Engineer: What is the target, and where does the binder sit?

Analyst: The target is Immunity protein 41 from Eubacteriales, possibly just one domain of it. The site spans helices and loops that mix aromatic, aliphatic and charged side chains.

Engineer: The target sequence is: MDRDEALYLLSFHSGRNPDIENPKWGQGFLASLRKYSRIDNENSFIEVMECLKVIKEDFNKNEVSRDLIADLYGIFYYTNLWIGKGGILENRLTEEERKKIDIRMKIYSYVLASLLDYSEEGWQEAIGEYEYYLLGYTNYD

The starting minibinder, 65 residues long, is: MRSVIRLYYQQKRPSSPYIKKFIERVKKAGATAEEIRALIKIVKKFGDPDSEETVAALEELIEEL

Predicted starting complex, target first:
């Protein structure tokens, strides 16, 4: 996956890409989360996290576009808006499903924070939390 | 298109008062008939509790254009 592909995929994960007829739109992180079907969107979460690894260099150069920031913030903001108190998904999720999404968003936001205000050592610690998650572990229980 | 999708994403509850407010926001955004048709597809894909009411309101809005 190169930089242009990662940016392209993130625009679908955020639901900000206008190409709603593209299958990637409905498969994106926010779109798959919003559906009332009981679909675990872990594959979309993994793809988002892999995109973050690719775009790390944009942050290292301090040449980050407004569109990229809107994509990344939207994923976090709308997820928490929807699953939180008063949100559209508040009463659609089991406690177990909500915990999974909360854990994914904590990992996501930690990695994102490490892109925004950062050292290489801090990045490796944050991405290590994601790698622990992939092995079935979490520090957020 | 982005602004219309964002208005729907910001909707917290699809109950009757919130649907009316949502439709007003779509009108104020100056949405075209094509943008509203795209939004109808999105609403149907998501299947929110009051999605049928939301779709009906959006279809009525198209008729007013």
């Amino acid at each position: 996956m190169d930089r242009d592909e990662a940016l392209y995929l993130l625009s679908f994960h955020s639901g900000r890409n206008p190409d709603i007829e593209n299958p990637k739109w409905g498969q994106g992180f926010l779109a798959s989360l919003r559906k009332y079907s009981r679909i675990d969107n872990e594959n979309s979460f993994i793809e988002v996290m892999e995109c973050l690894k690719v775009i790390k260099e944009d942050f290292n150069k301090n040449e980050v576009s407004r569109d990229l920031i809107a994509d990344l913030y939207g994923i976090f903001y709308y997820t928490n808006l929807w699953i939180g108190k008063g949100g559209i998904l508040e009463n659609r999720l089991t406690e177990e499903e909500r915990k999974k999404i909360d854990i994914r968003m904590k990992i996501y936001s930690y990695v994102l924070a490490s892109l925004l205000d950062y050292s290489e050592e801090g990045w490796q610690e944050a991405i290590g939390e994601y790698e622990y998650y992939l092995l079935g572990y979490t520090n957020y229980d | 298109m982005r602004s219309v999708i964002r208005l729907y994403y910001q909707q917290k509850r699809p109950s009757s008062p919130y649907i009316k407010k949502f439709i007003e926001r779509v009108k104020k955004a100056g949405a075209t008939a094509e943008e509203i048709r795209a939004l109808i597809k999105i609403v149907k894909k998501f299947g929110d509790p009051d999605s049928e009411e939301t779709v009906a309101a959006l279809e009525e809005l198209i008729e007013e254009l």

What evidence do we have?

Analyst: All structures and outcomes are computed, so statements about binding describe the predicted interface, with no experiment behind them.

Engineer: The first candidate makes R6W, Y9F and Q10D in the binder's first helix. Arg6 grazes target Tyr78, Gln10 rests against it, and Tyr9 meets target Leu30, Tyr78 and Trp82. What happens?

Analyst: Predicted binding is greatly improved, and this becomes the working design. Trp6 lies across target Arg16, Ala70, Gly74 and Tyr78 and hydrogen-bonds to the Ser14 backbone. Phe9 adds target Gly15 and Trp25, while Asp10 hydrogen-bonds to Tyr78. Better burial of nonpolar surface may explain the gain, though no mutation is isolated.

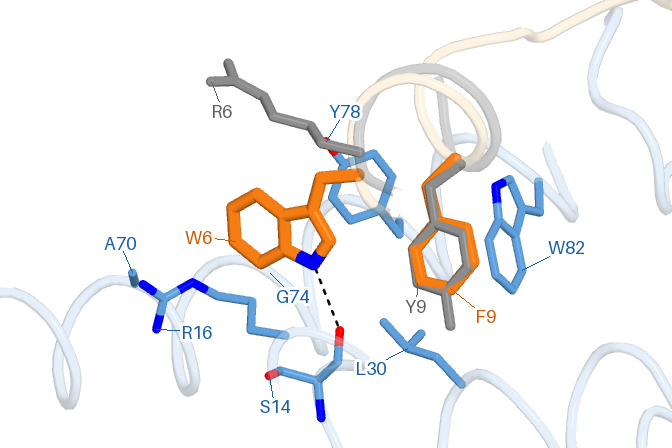
Y9F and R6W are shown with old side chains gray, new ones orange, and target residues, including Tyr78 and Trp82, blue. Dashes in these pictures mark polar contacts in a single prediction; a bond that most other predictions lack is treated as absent in the text.

Engineer: What about F9Q with R13K? Phe9 sits among the target's aromatic rings, and loop residue Arg13 brushes target Gly86.

Analyst: Predicted binding is sharply reduced. Gln9 keeps only target Trp82, suggesting that a polar amide cannot replace the ring in this hydrophobic pocket.

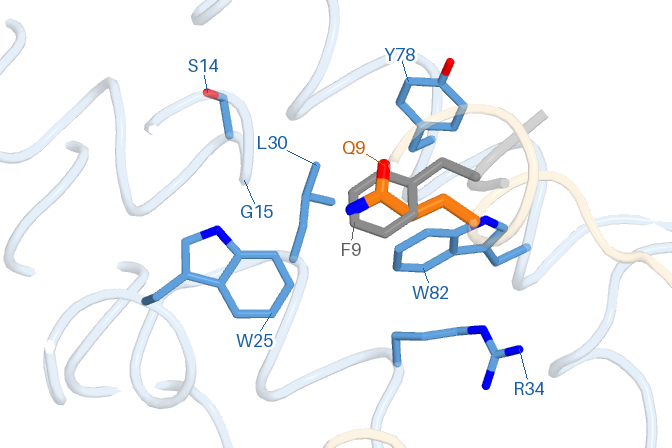
F9Q is shown with target Trp25, Leu30, Tyr78 and Trp82.

Engineer: And F9W in that pocket, with K41R? Lys41, in the third helix, touches target Ile20 and forms a salt bridge with Glu21.

Analyst: That pair reduces predicted binding. Trp9 reaches target Ala31 and Arg34 and bonds to the Ser14 backbone, which binder Trp6 releases. Arg41 lacks the salt bridge. Either crowding by the larger ring or the lost charge pair could be responsible.

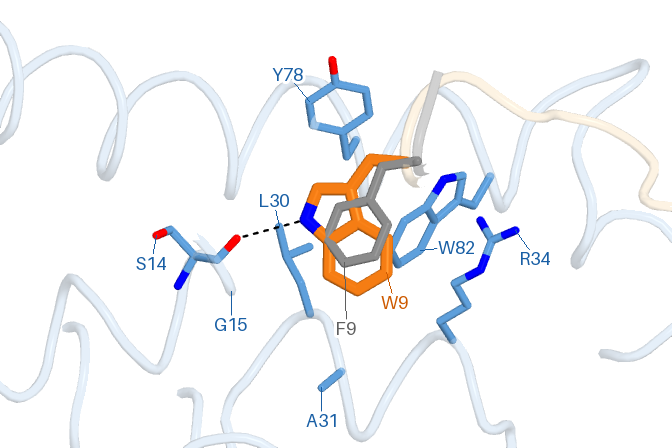
F9W is shown with target Ser14, Ala31, Arg34 and Trp82.

Engineer: Suppose K41M replaces that bridging lysine, alongside F46W. Phe46, in the same helix, contacts target Trp25, Ala31, Arg34 and Tyr36.

Analyst: There is a large reduction in predicted binding. Met41 still touches target Glu21 but cannot pair with its charge. Trp46 trades target Tyr36 for Trp82 and may be too bulky to sit as phenylalanine does.

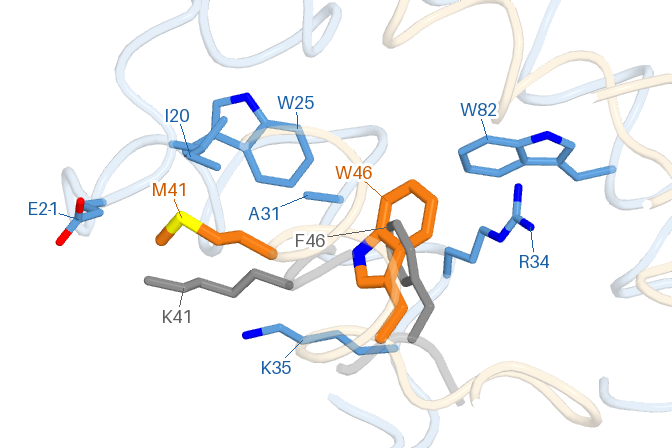
F46W and K41M are shown with target Glu21, Trp25, Arg34 and Trp82.

Engineer: How do A38F and K45R fare? In the third helix, Ala38 touches target Ile20 and Lys45 touches target Tyr36.

Analyst: Predicted binding is greatly reduced. Phe38 adds target Pro18, and Arg45 pairs with target Glu21, but binder Trp6 loses Ser14 and Gly74. The local gains may come at the price of shifting the first helix.

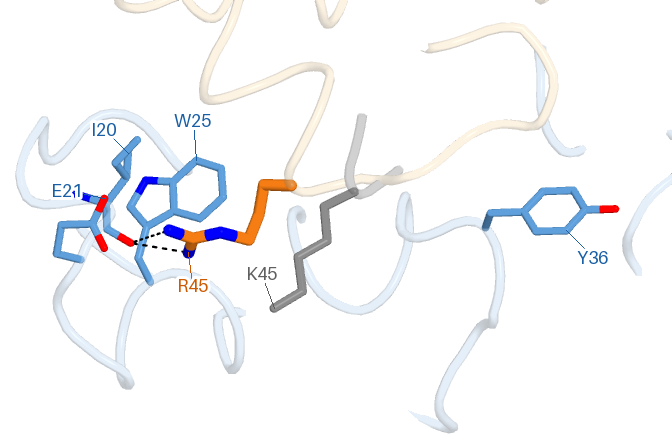
K45R is shown with target Ile20, Glu21, Trp25 and Tyr36.

Engineer: Take W6H, F9M, K41R and D48M. These replace both rings against target Tyr78, the lysine paired with Glu21, and a loop aspartate bridging target Arg34 and Arg92.

Analyst: Together they strongly reduce predicted binding. The binder has no reliable modelled placement, so new contacts cannot be described. Changing so much packing and charge at once is a plausible cause.

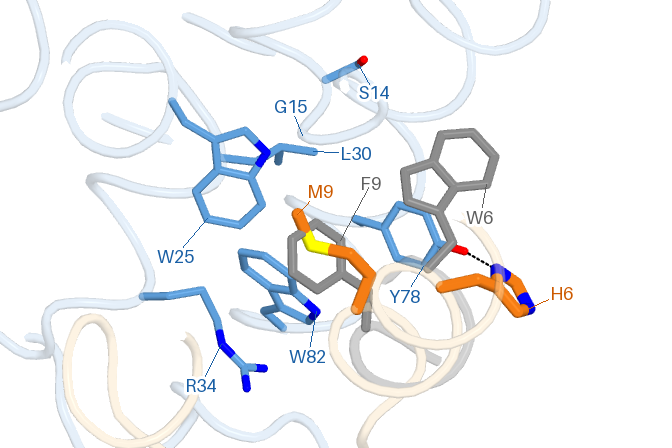
F9M and W6H are shown with target Ser14, Leu30, Tyr78 and Trp82.

Engineer: What of Y8L, F9Y, K12Y and F46L? Both phenylalanines border target Trp25, and Tyr8 leans on target Arg34. Loop residue Lys12 touches target Leu81 and Gly86 and shares a backbone hydrogen bond with Ile88.

Analyst: Predicted binding is much reduced. Tyr9 retains only target Tyr78, Tyr12 loses the backbone bond, Leu8 hardly reaches Arg34, and Leu46 gives up Tyr36. The interface appears to loosen in several places.

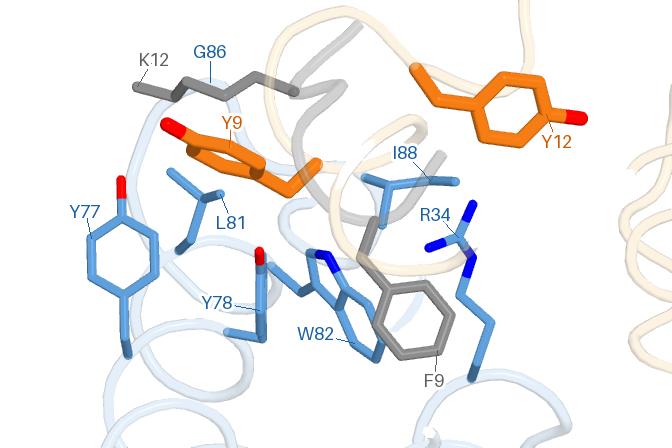
F9Y and K12Y are shown with target Tyr78, Leu81, Trp82 and Ile88.

Engineer: Consider S3Y, I5M, W6Y and F9Y. Ser3 skims target Arg16, Ile5 meets target Trp25, and the two rings share Tyr78.

Analyst: The reduction in predicted binding is large. Tyr3 finds no stable partner and Met5 makes only glancing contact. Tyr6 and Tyr9 form new hydrogen bonds but cover less of the target. A hydroxyl at binder position 9 may suit the pocket poorly.

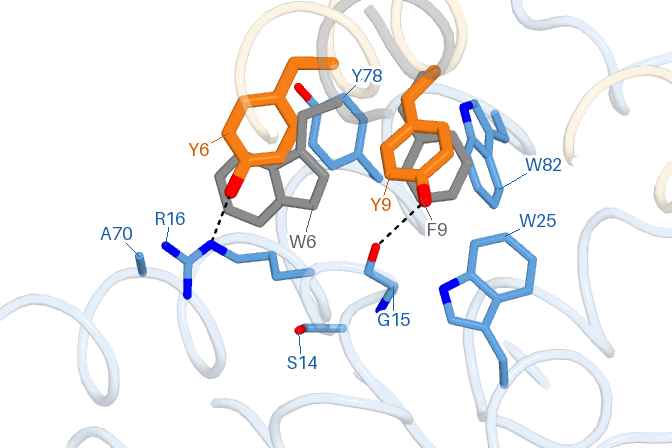
F9Y and W6Y are shown with target Gly15, Arg16, Tyr78 and Trp82.

Engineer: And I5L with F46Y, where both existing residues touch target Trp25?

Analyst: Predicted binding is heavily reduced. Leu5 keeps that contact and adds target Ile20. Tyr46 leaves target Ala31, Arg34 and Tyr36 for Gly26 and Lys35, perhaps because its hydroxyl is hard to bury.

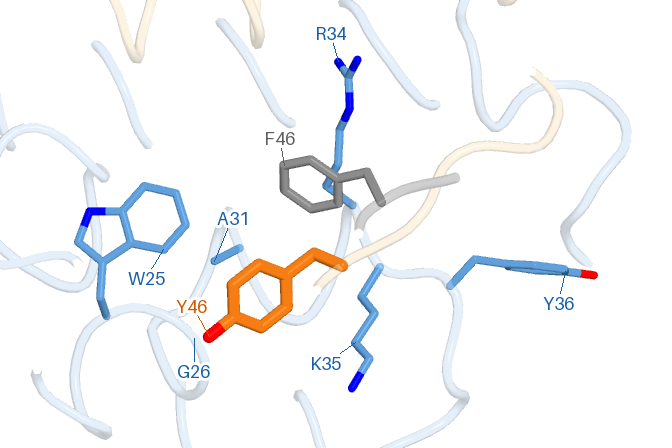
F46Y is shown with target Trp25, Gly26, Ala31, Arg34 and Lys35.

Engineer: What comes of M1E, K41N, I42Y and F46V? Met1 grazes target Pro18, Lys41 pairs with Glu21, and binder Ile42 and Phe46 both contact target Trp25 and Tyr36.

Analyst: They greatly reduce predicted binding and leave the binder's position uncertain. No dependable contacts explain this, though enlarging one hydrophobic residue while shrinking its neighbor could spoil the helix's fit.

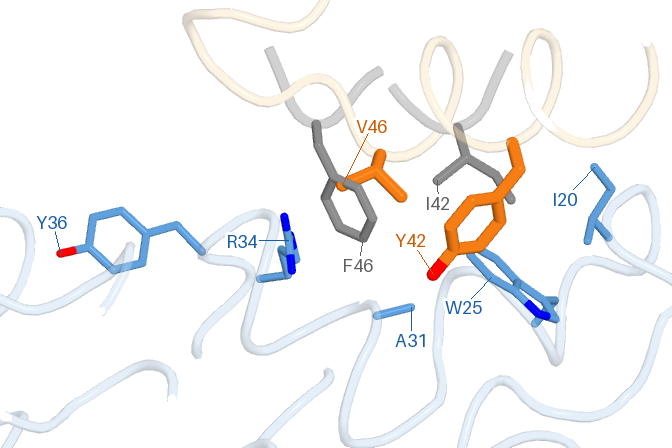
F46V and I42Y are shown with target Ile20, Trp25, Arg34 and Tyr36.

Engineer: How about Q11M and K45Y? Loop residue Gln11 has no lasting contact, and Lys45 rests on target Tyr36.

Analyst: Predicted binding is improved, and both mutations join the working design. Tyr45 lies against target Gly26 and Lys35, with a backbone hydrogen bond to the latter, and binder Phe46 regains a backbone bond with Tyr36. Met11 only brushes target Ile88, so better seating of the third helix is a likely, unproven reason.

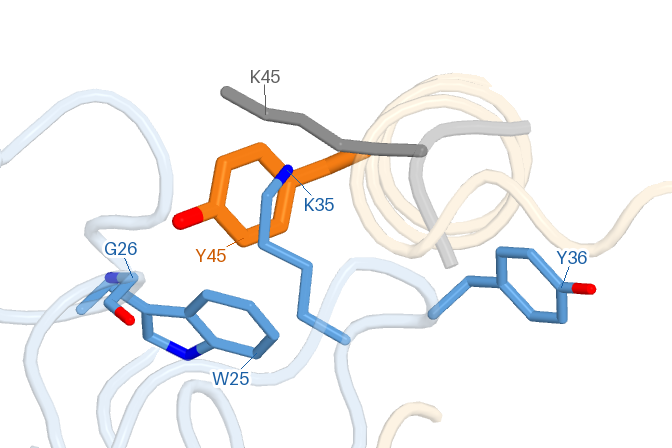
K45Y is shown with target Trp25, Gly26, Lys35 and Tyr36.

Engineer: Now take K21R, A38L, I42V and D48E. Lys21, in the second helix, has no stable target partner. Ala38 now just grazes target Ile20, Ile42 meets Ile20 and Trp25, and Asp48 bridges target Arg34 and Arg92.

Analyst: This improves predicted binding, so all four carry forward. Leu38 covers target Pro18 and Ile20, while Val42 keeps Ile20. Glu48 retains the Arg34 bridge, loses Arg92 and reaches target Ile88. Arg21 stays off the interface. The larger leucine and smaller valine may fit better together around the target loop.

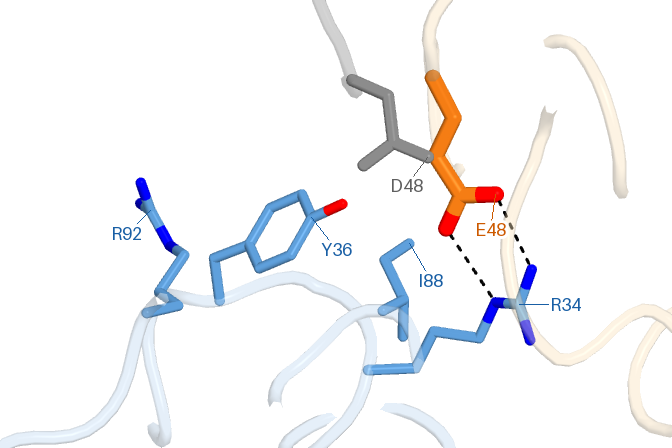
D48E is shown with target Arg34, Tyr36, Ile88 and Arg92.

Engineer: What do K12D and V42M do? Lys12 runs along target Leu81, Gly86 and Gly87, and Val42 touches target Ile20.

Analyst: Predicted binding is reduced. Asp12 keeps the backbone bond to target Ile88 but loses Gly86, and Met42 moves from Ile20 to Trp25. Binder Arg13 and Glu48 both release Ile88, suggesting looser packing around that loop.

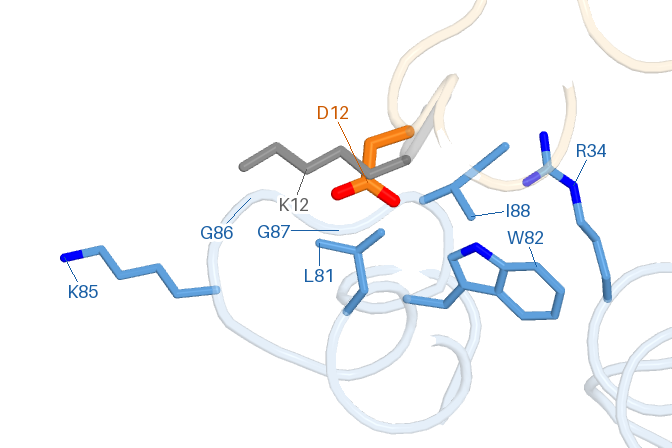
K12D is shown with target Leu81, Gly86, Gly87 and Ile88.

Engineer: And S3N, W6R, K12P and R13K? Ser3 now bonds to the target's Arg16 backbone, Trp6 spans the patch by target Gly74, and Lys12 and Arg13 engage target Ile88.

Analyst: Predicted binding is about unchanged, so the working design stays. Asn3 loses the hydrogen bond, and Arg6 scarcely touches target Tyr78. Pro12 preserves the backbone bond to Ile88, and Lys13 the packing. The contacts do not explain why losing Trp6 is tolerated, which cautions against crediting it alone for the first gain.

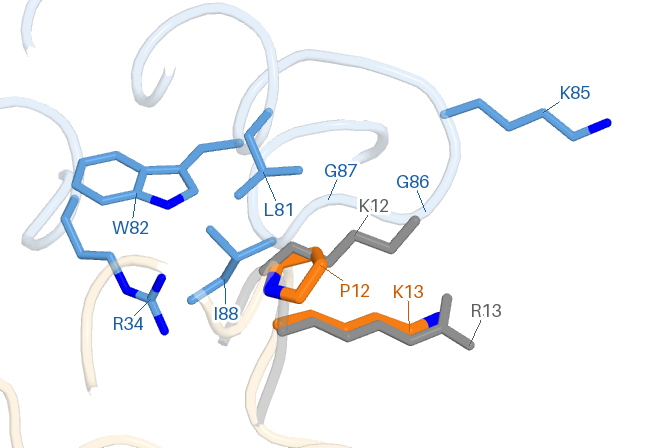
K12P and R13K are shown with target Leu81, Gly86, Gly87 and Ile88.

Engineer: What about S3N, K12E, K27R and F46L? Ser3 and Lys12 hold target Arg16 and Ile88 as before. Lys27, in the second helix, lacks a stable contact, and Phe46 meets target Trp25, Ala31, Arg34 and Lys35.

Analyst: The result is reduced predicted binding. Asn3 keeps its bond and Arg27 remains unengaged. Glu12 loses both target glycines, Leu46 loses target Ala31, and binder Glu48 switches from Arg34 to Arg92. Thinner packing or the added negative charge may contribute.

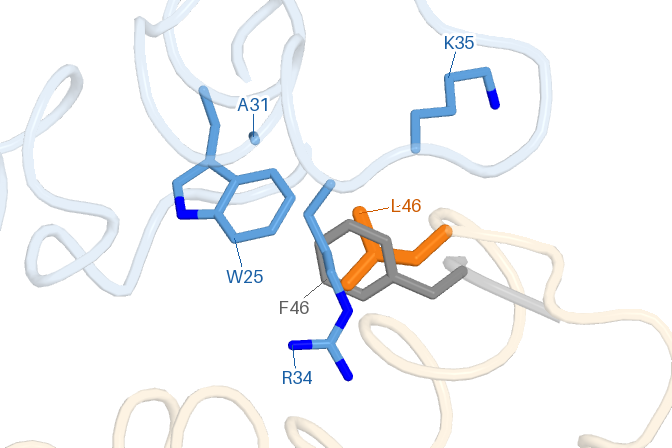
F46L is shown with target Trp25, Ala31, Arg34 and Lys35.

Engineer: How do W6Y and Y45H compare? Trp6 bonds to target Ser14 and covers the Gly74 patch, while Tyr45 now contacts target Trp25 and Lys35.

Analyst: They leave predicted binding essentially unchanged and are not kept. Tyr6 preserves the Ser14 bond and all the packing except target Ala70. His45 retains Trp25 and the backbone bond to Lys35. Other rings apparently can do similar work at both positions.

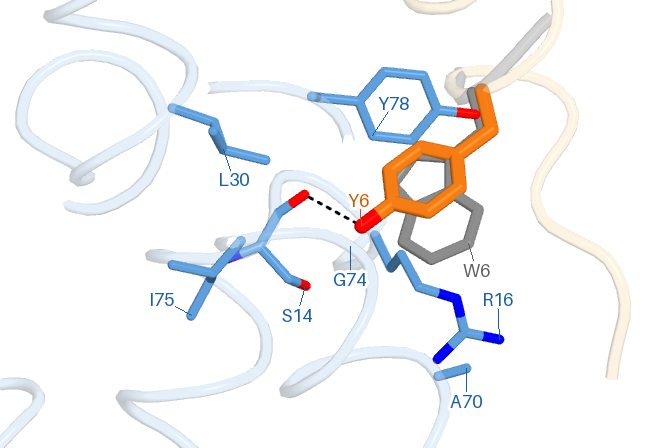
W6Y is shown with target Ser14, Arg16, Ala70, Gly74 and Tyr78.

Engineer: Which design is best overall?

Analyst: The one carrying R6W, Y9F, Q10D, Q11M, K21R, A38L, I42V, K45Y and D48E. Its interface is confidently modelled, and predicted binding is greatly improved over the start.

Its sequence is: MRSVIWLYFDMKRPSSPYIKRFIERVKKAGATAEEIRLLIKVVKYFGEPDSEETVAALEELIEEL

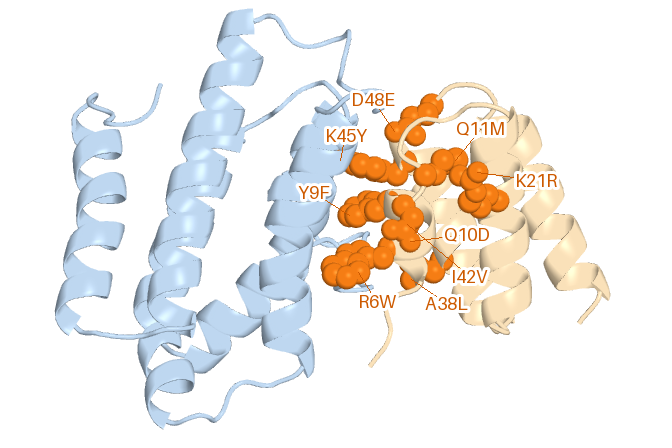
The final complex shows the target in pale blue and the binder in pale orange, with side chains that differ from the start as orange spheres.

Engineer: So what does this target want from a binder?

Analyst: Every candidate combines mutations, so single-position lessons are inferences. The predictions most consistently favor phenylalanine at binder position 9, against target Leu30, Tyr78 and Trp82, and at 46, against target Trp25, Ala31 and Arg34. They also favor Lys41 opposite target Glu21, an acid at 48 opposite Arg34, Asp10 beside Tyr78, a ring at 45 by Lys35, and aliphatic residues at 38 and 42 around Ile20.

Binder position 6 packs well with tryptophan or tyrosine, although arginine is tolerated in one combination. Position 12 bonds to target Ile88 through its backbone and accepts lysine or proline. The predictions argue against acids at 12, giving up the Lys41 salt bridge, and replacing either phenylalanine with a smaller, bulkier or more polar side chain.